# Shaping a nanobody against an archaeal 3-oxoacid CoA-transferase

An arginine projects from a helix near the N-terminus of this archaeal 3-oxoacid CoA-transferase, and the starting nanobody lays its CDR3 loop across it. Every structure here is computed, and every statement about binding is inferred from those models without any measurement.

Target sequence: MNFSKTELMAIAAARMIAKSQAKTIFVGTGLPLLAATLAARLYMHEITLIYESGGISHAPRHLPISVADTRTYKGGFMTTTMDYVMSLASTGRIDLGLLGGAQIDPYGNLNTTVIGSWEKPSVRLPGSGGANEVGSLSNKVMIIMRQDKRKFVPKVDFITTPGWLQGGDSRKEAGLPTPSGPWMVVTQLGLYDFNGKNKRMRLIALMPGVSLDEVQANSSFEIEVASNVGAICDPTEEEIKILRDIDKYKILTGKEE

Starting nanobody: EVQLVESGGGLVQPGGSLRLSCAASGFPFSFFYMSWVRQAPGKGLEWIGRIRVRGKTNYNPSLESLVTISRDNSKNTLYLQMNSLRAEDTATYYCARDLGISPSGIDGLDYWGQGTTVTVSS

Backbone model:
């Protein structure tokens, strides 16, 4: 079966979304939205997507342009404001937040802005507003991003979205909500949790055809590896079929990179 | 609602054979990988194996000679055939829906049945 790297990442992310058992999911556009819609359609029963744009969709079967066309569940589309969505996140009502980033460090701290002319990184606490802040207050945070040495760095240029900070209890000590925090990272090379030493990310599975050497070659820090790491199962025909139906105009999956 | 119901457990003599069944409902069974897991009294969970949508299987190497996993997609039923049973095979046996995110083991199983108990004793 032929599939692109983007399709593989979307399917792996959708499987991890299902593993989270989330009922409410904060999601932006692009690959995270494709993955969340696939998970809702194939793996999960009665989930609510809360869009970065402020929309809310119950039991979605299609991408947002057809959110009113839900088929098997109590469906609907509601518009709301970022202030209301922030209220849901801060009171623990968002189970899973899907984020991307330009850089990530071993503790899941994110730089989501531009790489380049930076000052030294500083901690950016929730309360500044914006979609990434809402996602970061979710009970679990899943990060979906491409992996290479420029993105997986020992220290991000500055922290726009706090992860586990310096590890251990440092997120709690900084006054960030608990138990919220980074839960999972999905890249084109593998899956990571944060059950490593001192809350470091830890490789728990490889993408099909990817070696441990390849993972390490695409990271600027040493990747902790769980015992018995191996590849996830290949995409199923049904996963591919449904994914391509969701993105039928090839807006998100038609090109590598 | 995803539901998985195991059956076919019971008392069996050493050297005997037993076939367990798992009836699935509430999801498109034929689209999903499925796994069997067991837990012996006082022990941790032990992954037995997985069956893919088209019937290819992956087994725990330590159990491969003991077990055969099969499925009937027209009946939404998963099967575990066990042969040459020993006292150490006494356990509660679970079927589970398998997300395919763990190469071998239980971390990728999102819905579980209630289990059926197999006792191997003379």
């Amino acid at each position: 079966m032929n599939f692109s790297k983007t399709e593989l990442m979307a399917i792996a992310a959708a499987r991890m979304i299902a593993k989270s058992q989330a009922k409410t999911i904060f999601v932006g556009t692009g690959l995270p939205l494709l993955a969340a819609t696939l998970a809702a359609r194939l793996y999960m029963h009665e989930i609510t997507l809360i869009y970065e744009s402020g929309g809310i969709s119950h039991a979605p079967r299609h991408l947002p342009i057809s959110v009113a066309d839900t088929r098997t569940y109590k469906g609907g589309f509601m518009t709301t404001t970022m202030d209301y969505v922030m209220s849901l996140a801060s009171t623990g009502r968002i189970d899973l937040g899907l984020l991307g980033g330009a850089q990530i460090d071993p503790y899941g701290n994110l730089n989501t802005t531009v790489i380049g002319s930076w000052e030294k990184p500083s901690v950016r606490l929730p309360g500044s507003g914006g979609a990434n802040e809402v996602g970061s207050l979710s009970n679990k945070v899943m990060i979906i991003m491409r992996q290479d040495k420029r993105k997986f760095v020992p220290k991000v240029d500055f922290i726009t979205t706090p992860g586990w900070l310096q590890g251990g209890d440092s997120r709690k000590e900084a006054g960030l909500p608990t138990p919220s925090g980074p839960w999972m990272v999905v890249t084109q090379l593998g899956l990571y949790d944060f059950n490593g030493k001192n809350k470091r990310m830890r490789l728990i599975a490889l993408m099909p055809g990817v070696s441990l050497d390849e993972v390490q070659a695409n990271s600027s820090f040493e990747i902790e590896v769980a015992s018995n790491v191996g590849a996830i199962c290949d995409p199923t025909e049904e996963e591919i079929k449904i994914l391509r139906d969701i993105d039928k105009y090839k807006i998100l999956t038609g090109k590598e990179e | 609602e995803v539901q998985l119901v195991e059956s076919g457990g019971g008392l069996v003599q050493p050297g005997g054979s037993l076939r367990l069944s798992c009836a699935a409902s509430g999801f498109p069974f034929s689209f999903f990988y499925m796994s069997w897991v067991r837990q012996a009294p006082g022990k941790g969970l032990e992954w037995i194996g997985r069956i893919r949508v088209r019937g290819k299987t992956n087994y725990n190497p330590s159990l491969e000679s003991l077990v055969t996993i099969s499925r009937d997609n027209s009946k939404n039923t998963l099967y575990l055939q066990m042969n040459s049973l020993r006292a150490e095979d006494t356990a509660t046996y679970y079927c589970a829906r398998d997300l395919g995110i763990s190469p071998s083991g239980i971390d990728g199983l999102d819905y579980w049945g209630q289990g059926t108990t197999v006792t191997v004793s003379s």

Residues are numbered sequentially along each chain, without an antibody scheme. The arginine is target Arg15, which shares its helix with Met16, Ala18 and Lys19. The site also includes Leu42 and Tyr43 on another helix and a stretch running from Gly230 to Glu238. Each variant is built on the best design so far, the incumbent, and compared with it.

## CDR2 and the loops around the Arg15 helix

The variant Val53→His + Arg54→Tyr + Pro103→Met is strongly disfavored by the calculation. In the incumbent's CDR2, Val53 grazes target Thr236 and Arg54 forms a salt bridge with target Glu237, while Pro103 in CDR3 rests on target Gly230. The variant cannot be placed reliably, so its contacts are unknown. Tyrosine cannot supply the positive charge of the bridge, a plausible cost, but the three effects cannot be separated.

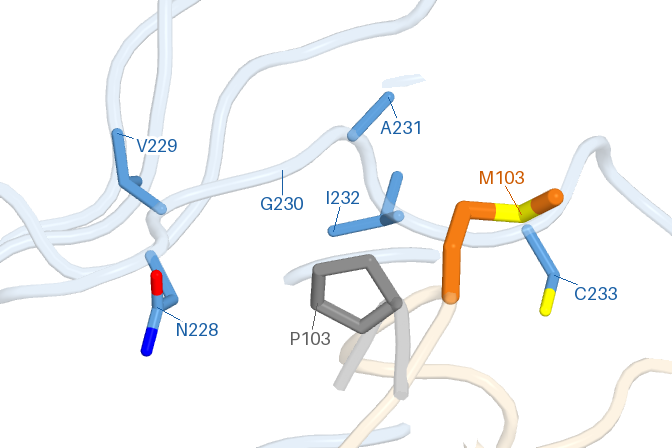
Pro103→Met is shown beside target residues Asn228 to Cys233, with the old side chain gray, the new one orange and the target's residues blue. Here and below, any dashes link polar atoms that lie close in one sampled model; only those that persist from model to model count as bonds in the text.

With Phe32→Met + Ile101→Phe + Asp110→Leu, predicted binding is much weaker. Phe32 in CDR1 originally lies against target Leu42 and Tyr43. In CDR3, Ile101 fits against target Arg15, Met16 and Lys19, and the backbone of Asp110 hydrogen-bonds to target Gln21. No dependable complex emerges for the variant. A rigid phenyl ring may be too bulky at position 101, although either accompanying replacement could contribute.

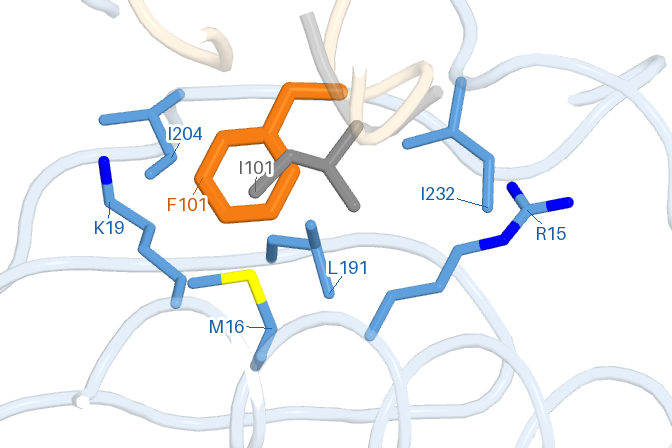
Ile101→Phe appears near target Arg15, Met16 and Lys19, with the variant overlaid on the earlier design's pose.

Pro28→Thr + Ile101→Leu is predicted to boost binding, and both replacements pass into a new incumbent. Position 28 in CDR1 makes no lasting contact with the target as either residue. Leu101 touches target Arg15, Met16 and Lys19, just as isoleucine does. Leucine has the same size but branches one carbon farther from the backbone, which may fit better against methionine and the hydrocarbon stems of the two basic residues. An indirect effect of Thr28 on CDR1 is also possible.

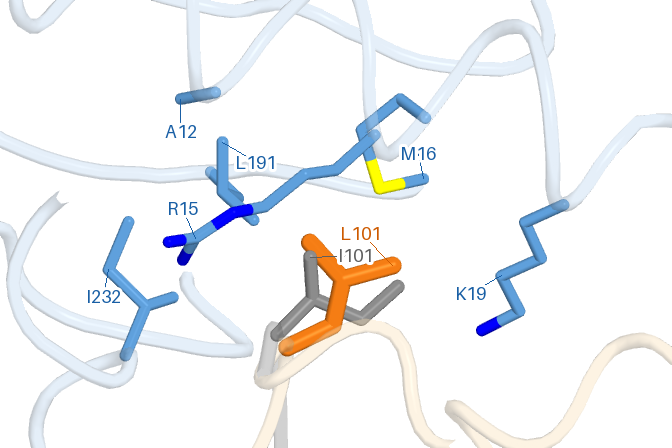
Ile101→Leu is shown among target Arg15, Met16, Lys19 and Leu191.

For Leu99→Asp + Leu101→Ile, predicted affinity is far lower. Leu99 in the incumbent's CDR3 nestles among target Arg15, Ala18, Lys19 and Tyr43, and its backbone hydrogen-bonds to Arg15. The variant has no trustworthy pose. Because Ile101 merely restores a residue that docks against this helix in the starting design, suspicion falls mainly on Asp99. Nearby arginine and lysine might seem to invite an acid, but leucine probably uses their nonpolar stems, where burying a carboxylate would be costly.

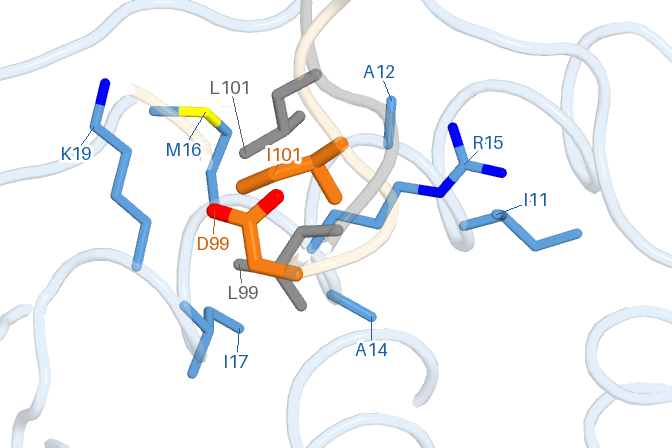
Leu99→Asp + Leu101→Ile is drawn by target Arg15, Met16 and Lys19, with the variant overlaid on the earlier design's pose.

## The Glu237 and Glu238 surface and central CDR3

The single replacement Arg54→Lys improves predicted binding and is carried forward. Both side chains form a salt bridge from CDR2 to target Glu237, so the charge pairing is preserved. Lysine's compact ammonium group on a flexible chain may meet this helical glutamate more comfortably than a broad guanidinium group, but the contacts alone do not explain the gain.

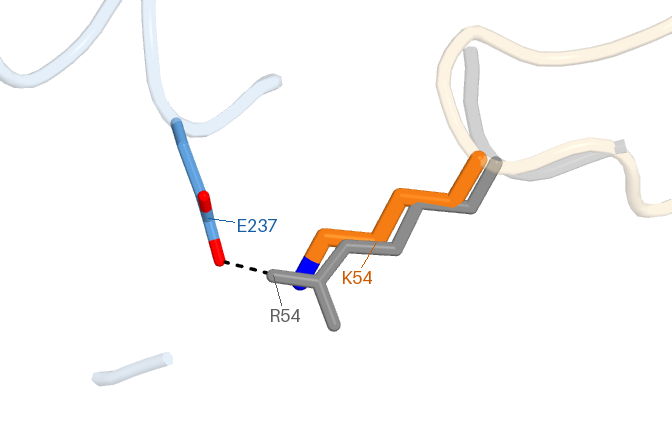
Arg54→Lys is shown opposite target Glu237.

Phe31→His + Leu99→Trp greatly reduces predicted binding. Phe31 in CDR1 lies against target Leu42 and Glu238, whereas His31 only brushes target Cys233. Trp99 still touches target Arg15 but leaves Ala18, Lys19 and Tyr43 for Thr236, Glu239 and a main-chain hydrogen bond with Cys233.

The whole nanobody shifts. Its Phe32 parts from target Leu42, its Lys54 loses the salt bridge, and its Arg97 loses a hydrogen bond to the backbone of target Tyr43. An indole too large for the leucine's space could cause such a displacement, though the more polar ring at position 31 may share the blame.

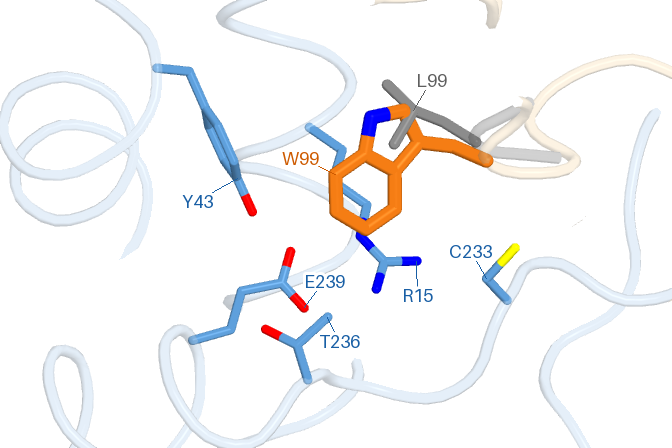
Leu99→Trp appears with target Arg15, Tyr43, Cys233, Thr236 and Glu239, with the old binder overlaid on the new pose.

## CDR3 from tip to base

After Ser102→Asp, predicted binding is essentially unchanged, and the incumbent keeps serine. Ser102 only skims target Ala231, Ile232 and Cys233, and aspartate finds no persistent partner. This side chain probably faces enough solvent to carry a charge without much gain or penalty.

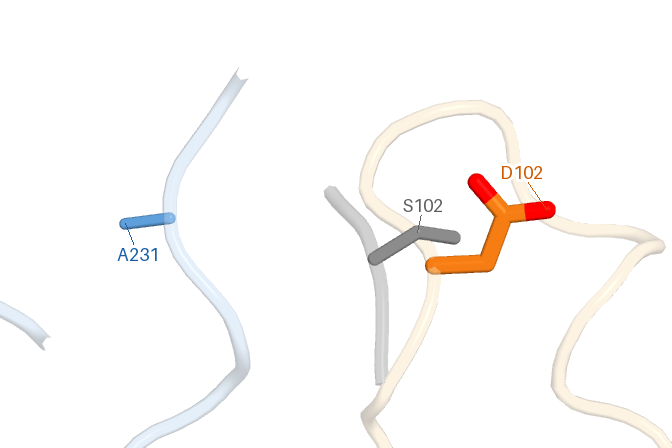
Ser102→Asp is shown near target Ala231.

Gly26→Ala + Leu101→Arg + Pro103→Gly is predicted to diminish binding sharply. The nanobody adopts a different pose, and position 26 in CDR1 loses its faint contact with target His45. Arg101 abandons leucine's patch on the Arg15 helix to lie against target Glu224 and form a salt bridge with it. Gly103 trades proline's contact with target Gly230 for a backbone hydrogen bond to Glu222. A charge at 101 and a more flexible loop may both undermine the original fit, and the new polar contacts evidently do not compensate.

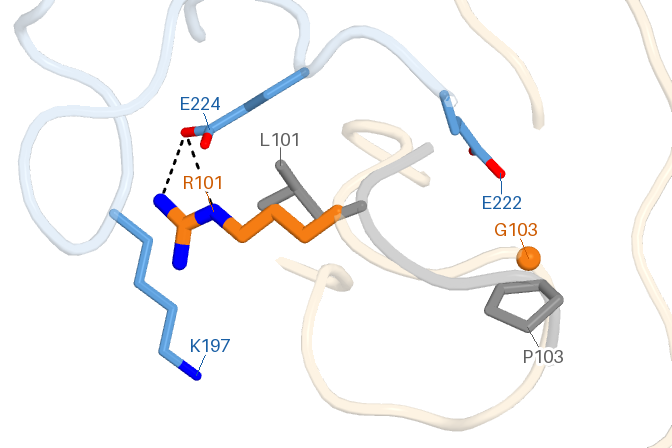
Leu101→Arg + Pro103→Gly is drawn near target Lys197, Glu222 and Glu224, with the old binder overlaid on the new pose.

The combination Arg97→Met + Leu101→Met + Pro103→Ser gives much lower predicted affinity. It alters three CDR3 contacts: the hydrogen bond from Arg97 to the backbone of target Tyr43, the fit of Leu101 against the Arg15 helix, and the contact of Pro103 with target Gly230. The model finds no convincing arrangement for the variant. Methionine cannot replace arginine as a hydrogen-bond donor, and serine lacks proline's rigidity, but no single cause is established.

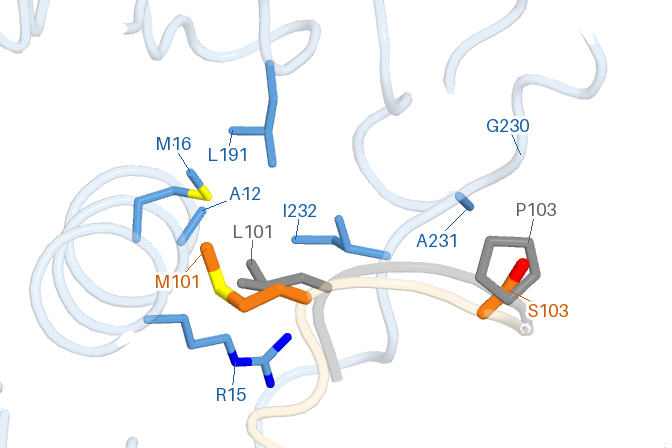
Leu101→Met + Pro103→Ser appears near target Arg15, Met16, Gly230 and Ile232, with the variant overlaid on the earlier design's pose.

Asp110→Ile leaves predicted binding about the same and is not retained. The backbone hydrogen bond to target Gln21 gives way to packing against Lys19 and Gln21. Elsewhere, nanobody Asp107 exchanges its backbone hydrogen bond to target Lys19 for a salt bridge, while Leu99 loses its packing against target Arg15. These gains and losses appear to balance.

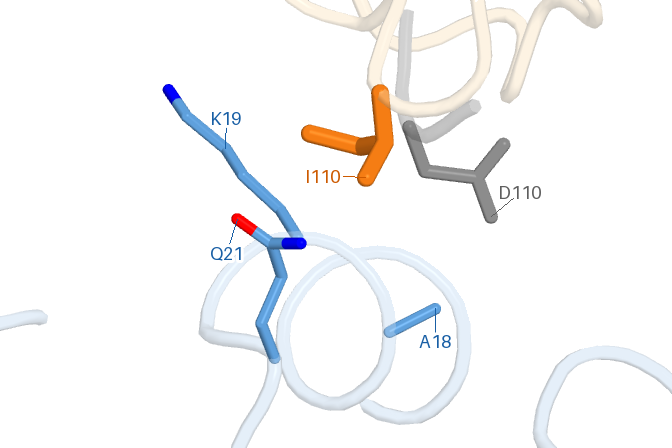
Asp110→Ile is shown beside target Ala18, Lys19 and Gln21.

With Gly100→Trp, predicted binding is far weaker. The backbone of Gly100 links two parts of the target, hydrogen-bonding to Arg15 and to the main chain of Cys233. Tryptophan alone is enough to leave the complex without a reliable pose. The likely reason is that such a close approach leaves little room for a large side chain, and it may also require backbone angles that glycine adopts most easily.

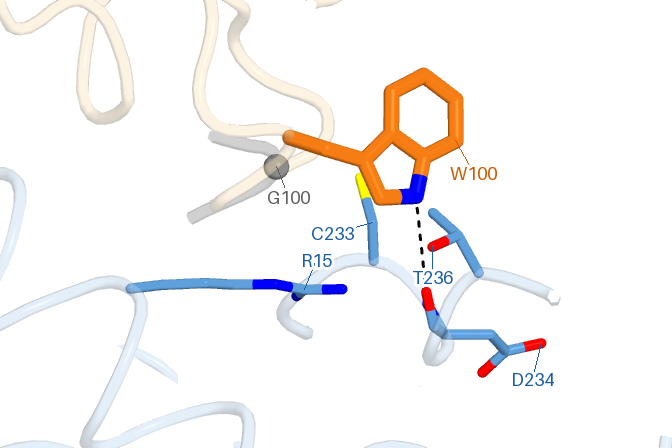
Gly100→Trp is shown with target Arg15, Cys233, Asp234 and Thr236.

## The Tyr43 and Thr236 flanks and the helix between them

Phe32→Val + Val53→Leu + Lys56→Ser is favored by the calculation, and this variant becomes the incumbent. The smaller Val32 keeps contact with target Tyr43 but releases Leu42. Leu53 packs against target Thr236 and Glu238, which the shorter valine scarcely reaches. Position 56 in CDR2 has no stable contact before or after.

Nanobody Phe31 also gains target Ile242, and Tyr111 gains target Gln21. In exchange, Tyr33 loses its hydrogen bond to the backbone of target Asp234, and Arg50 leaves target Cys233. Better-distributed packing may explain the improvement, but no replacement can be credited individually.

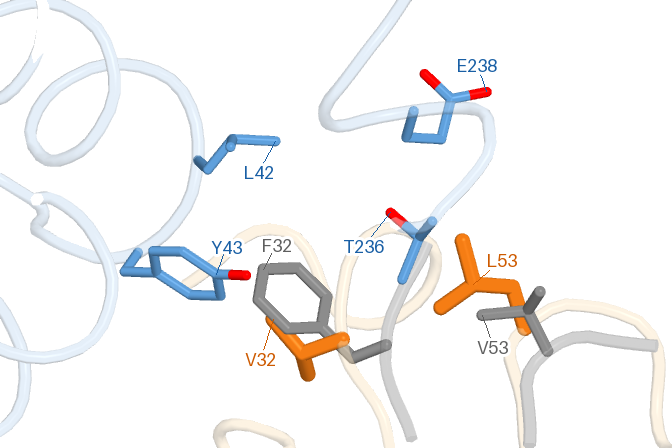
Phe32→Val + Val53→Leu is drawn with target Leu42, Tyr43, Thr236 and Glu238.

For Phe27→Ser + Leu101→Val + Tyr111→Ser, predicted binding is greatly reduced. Val101 retains target Arg15 and Met16 but touches Leu191 in place of Lys19, and Ser111 gives up tyrosine's contact with target Gln21. Nanobody Phe31 loses target Ile242, while Arg50 returns to target Cys233. Neither residue at position 27 steadily touches the target, though phenylalanine may support CDR1 from within. All three side chains shrink, so the cost may be a cumulative loss of packing.

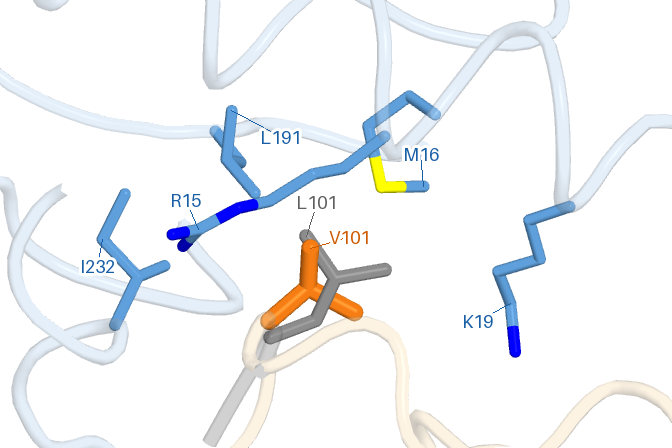
Leu101→Val is shown among target Arg15, Met16, Lys19 and Leu191.

Gly26→Ser + Arg97→Tyr is heavily disfavored by the calculation. Gly26 makes only a glancing contact with target His45, whereas Arg97 both lies against target Tyr43 and hydrogen-bonds to its backbone. The variant's placement is too uncertain to interpret. Both variants that remove Arg97 lose a dependable pose, suggesting that its reach and hydrogen-bond donors matter, although neither changes it in isolation.

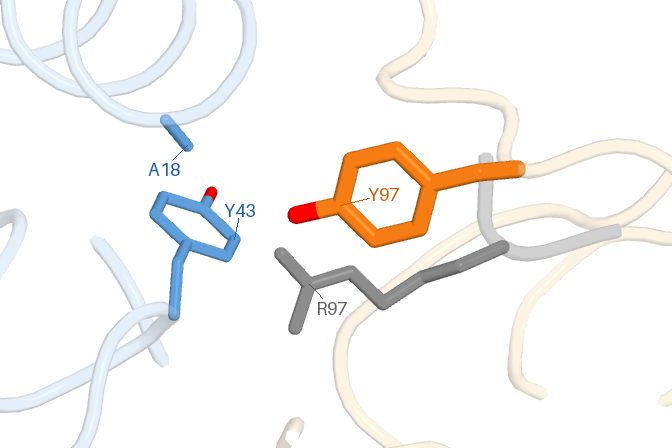
Arg97→Tyr is shown near target Ala18 and Tyr43.

## The Lys19 and Gln21 edge

Asp107→Gln makes no appreciable difference to predicted affinity, so aspartate stays. Either residue hydrogen-bonds to target Lys19 through its backbone. That interaction does not use the side chain, which probably explains why the negative charge is dispensable even beside a lysine.

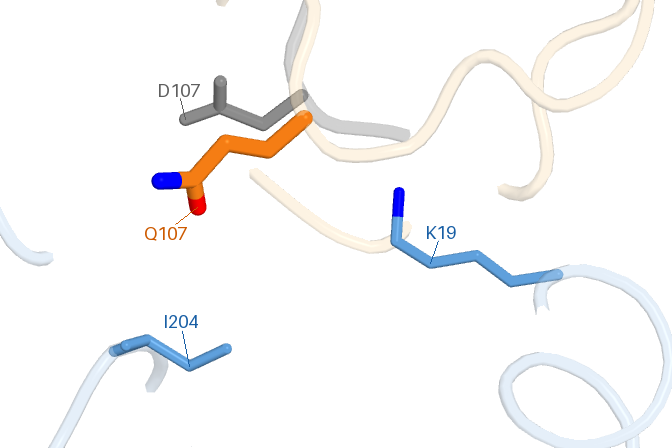
Asp107→Gln is shown with target Lys19 and Ile204.

Asp110→Gln makes predicted binding much weaker and is set aside. The backbone hydrogen bond to target Gln21 disappears, glutamine bonds instead to the backbone of target Ala18, and nanobody Arg50 regains target Cys233. These contacts do not readily explain so large a penalty. Isoleucine also removes the charge and the Gln21 hydrogen bond, yet it is tolerated in an earlier incumbent. Its packing may offer compensation that glutamine lacks, or the two backgrounds may respond differently.

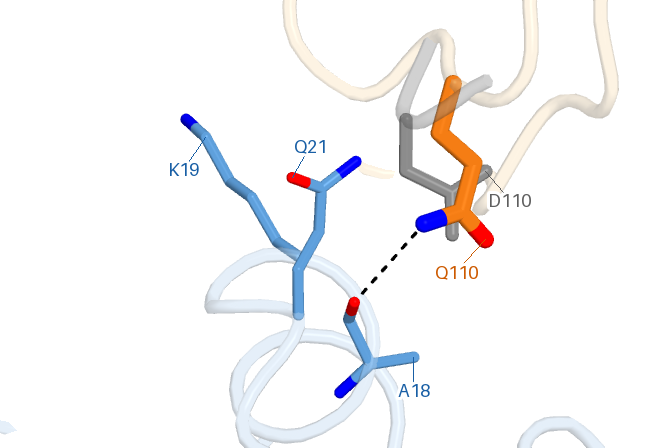
Asp110→Gln is shown beside target Ala18, Lys19 and Gln21.

## The whole interface

The best design carries Pro28→Thr + Phe32→Val + Val53→Leu + Arg54→Lys + Lys56→Ser + Ile101→Leu. Its predicted binding is much stronger than that of the starting nanobody, and its interface is modelled with confidence.

Final nanobody: EVQLVESGGGLVQPGGSLRLSCAASGFTFSFVYMSWVRQAPGKGLEWIGRIRLKGSTNYNPSLESLVTISRDNSKNTLYLQMNSLRAEDTATYYCARDLGLSPSGIDGLDYWGQGTTVTVSS

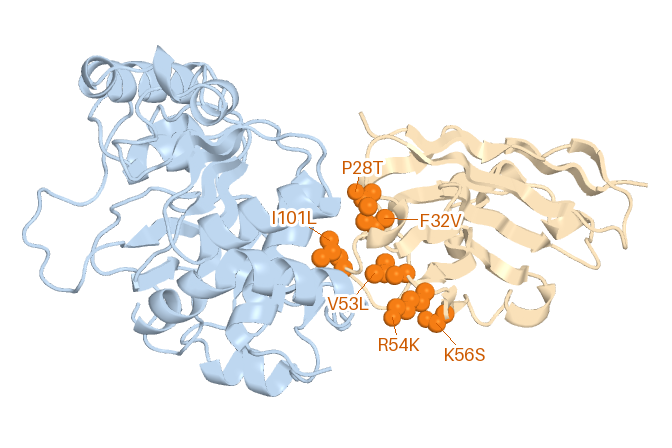
The final complex is shown with the target pale blue, the nanobody pale orange and the side chains that differ from the start as orange spheres.

The predictions favor a binder centered on Leu99, Gly100 and Leu101: two medium-sized aliphatic side chains against the target's Arg15 helix, separated by a glycine whose backbone links Arg15 to Cys233. Around this core they favor Arg97 as a hydrogen-bond donor to target Tyr43, and a positive charge at 54, preferably lysine, facing target Glu237.

The preferred design adds nonpolar packing on the flanks. Phe31 meets target Leu42, Glu238 and Ile242, Val32 meets Tyr43, and Leu53 meets Thr236 and Glu238. The rings of Tyr33, Pro103 and Tyr111 rest on target Cys233, Gly230 and Gln21, respectively, although their individual contributions are untested.

The calculations tolerate aspartate at 102, glutamine at 107 and isoleucine at 110. They argue directly against tryptophan at 100 and glutamine at 110. Less directly, through combined replacements, they argue against removing Arg97 or placing charges or large aromatic rings at 99 and 101. The gains they predict come from adjusting side-chain shape while preserving the central backbone hydrogen bonds and the salt bridge to Glu237.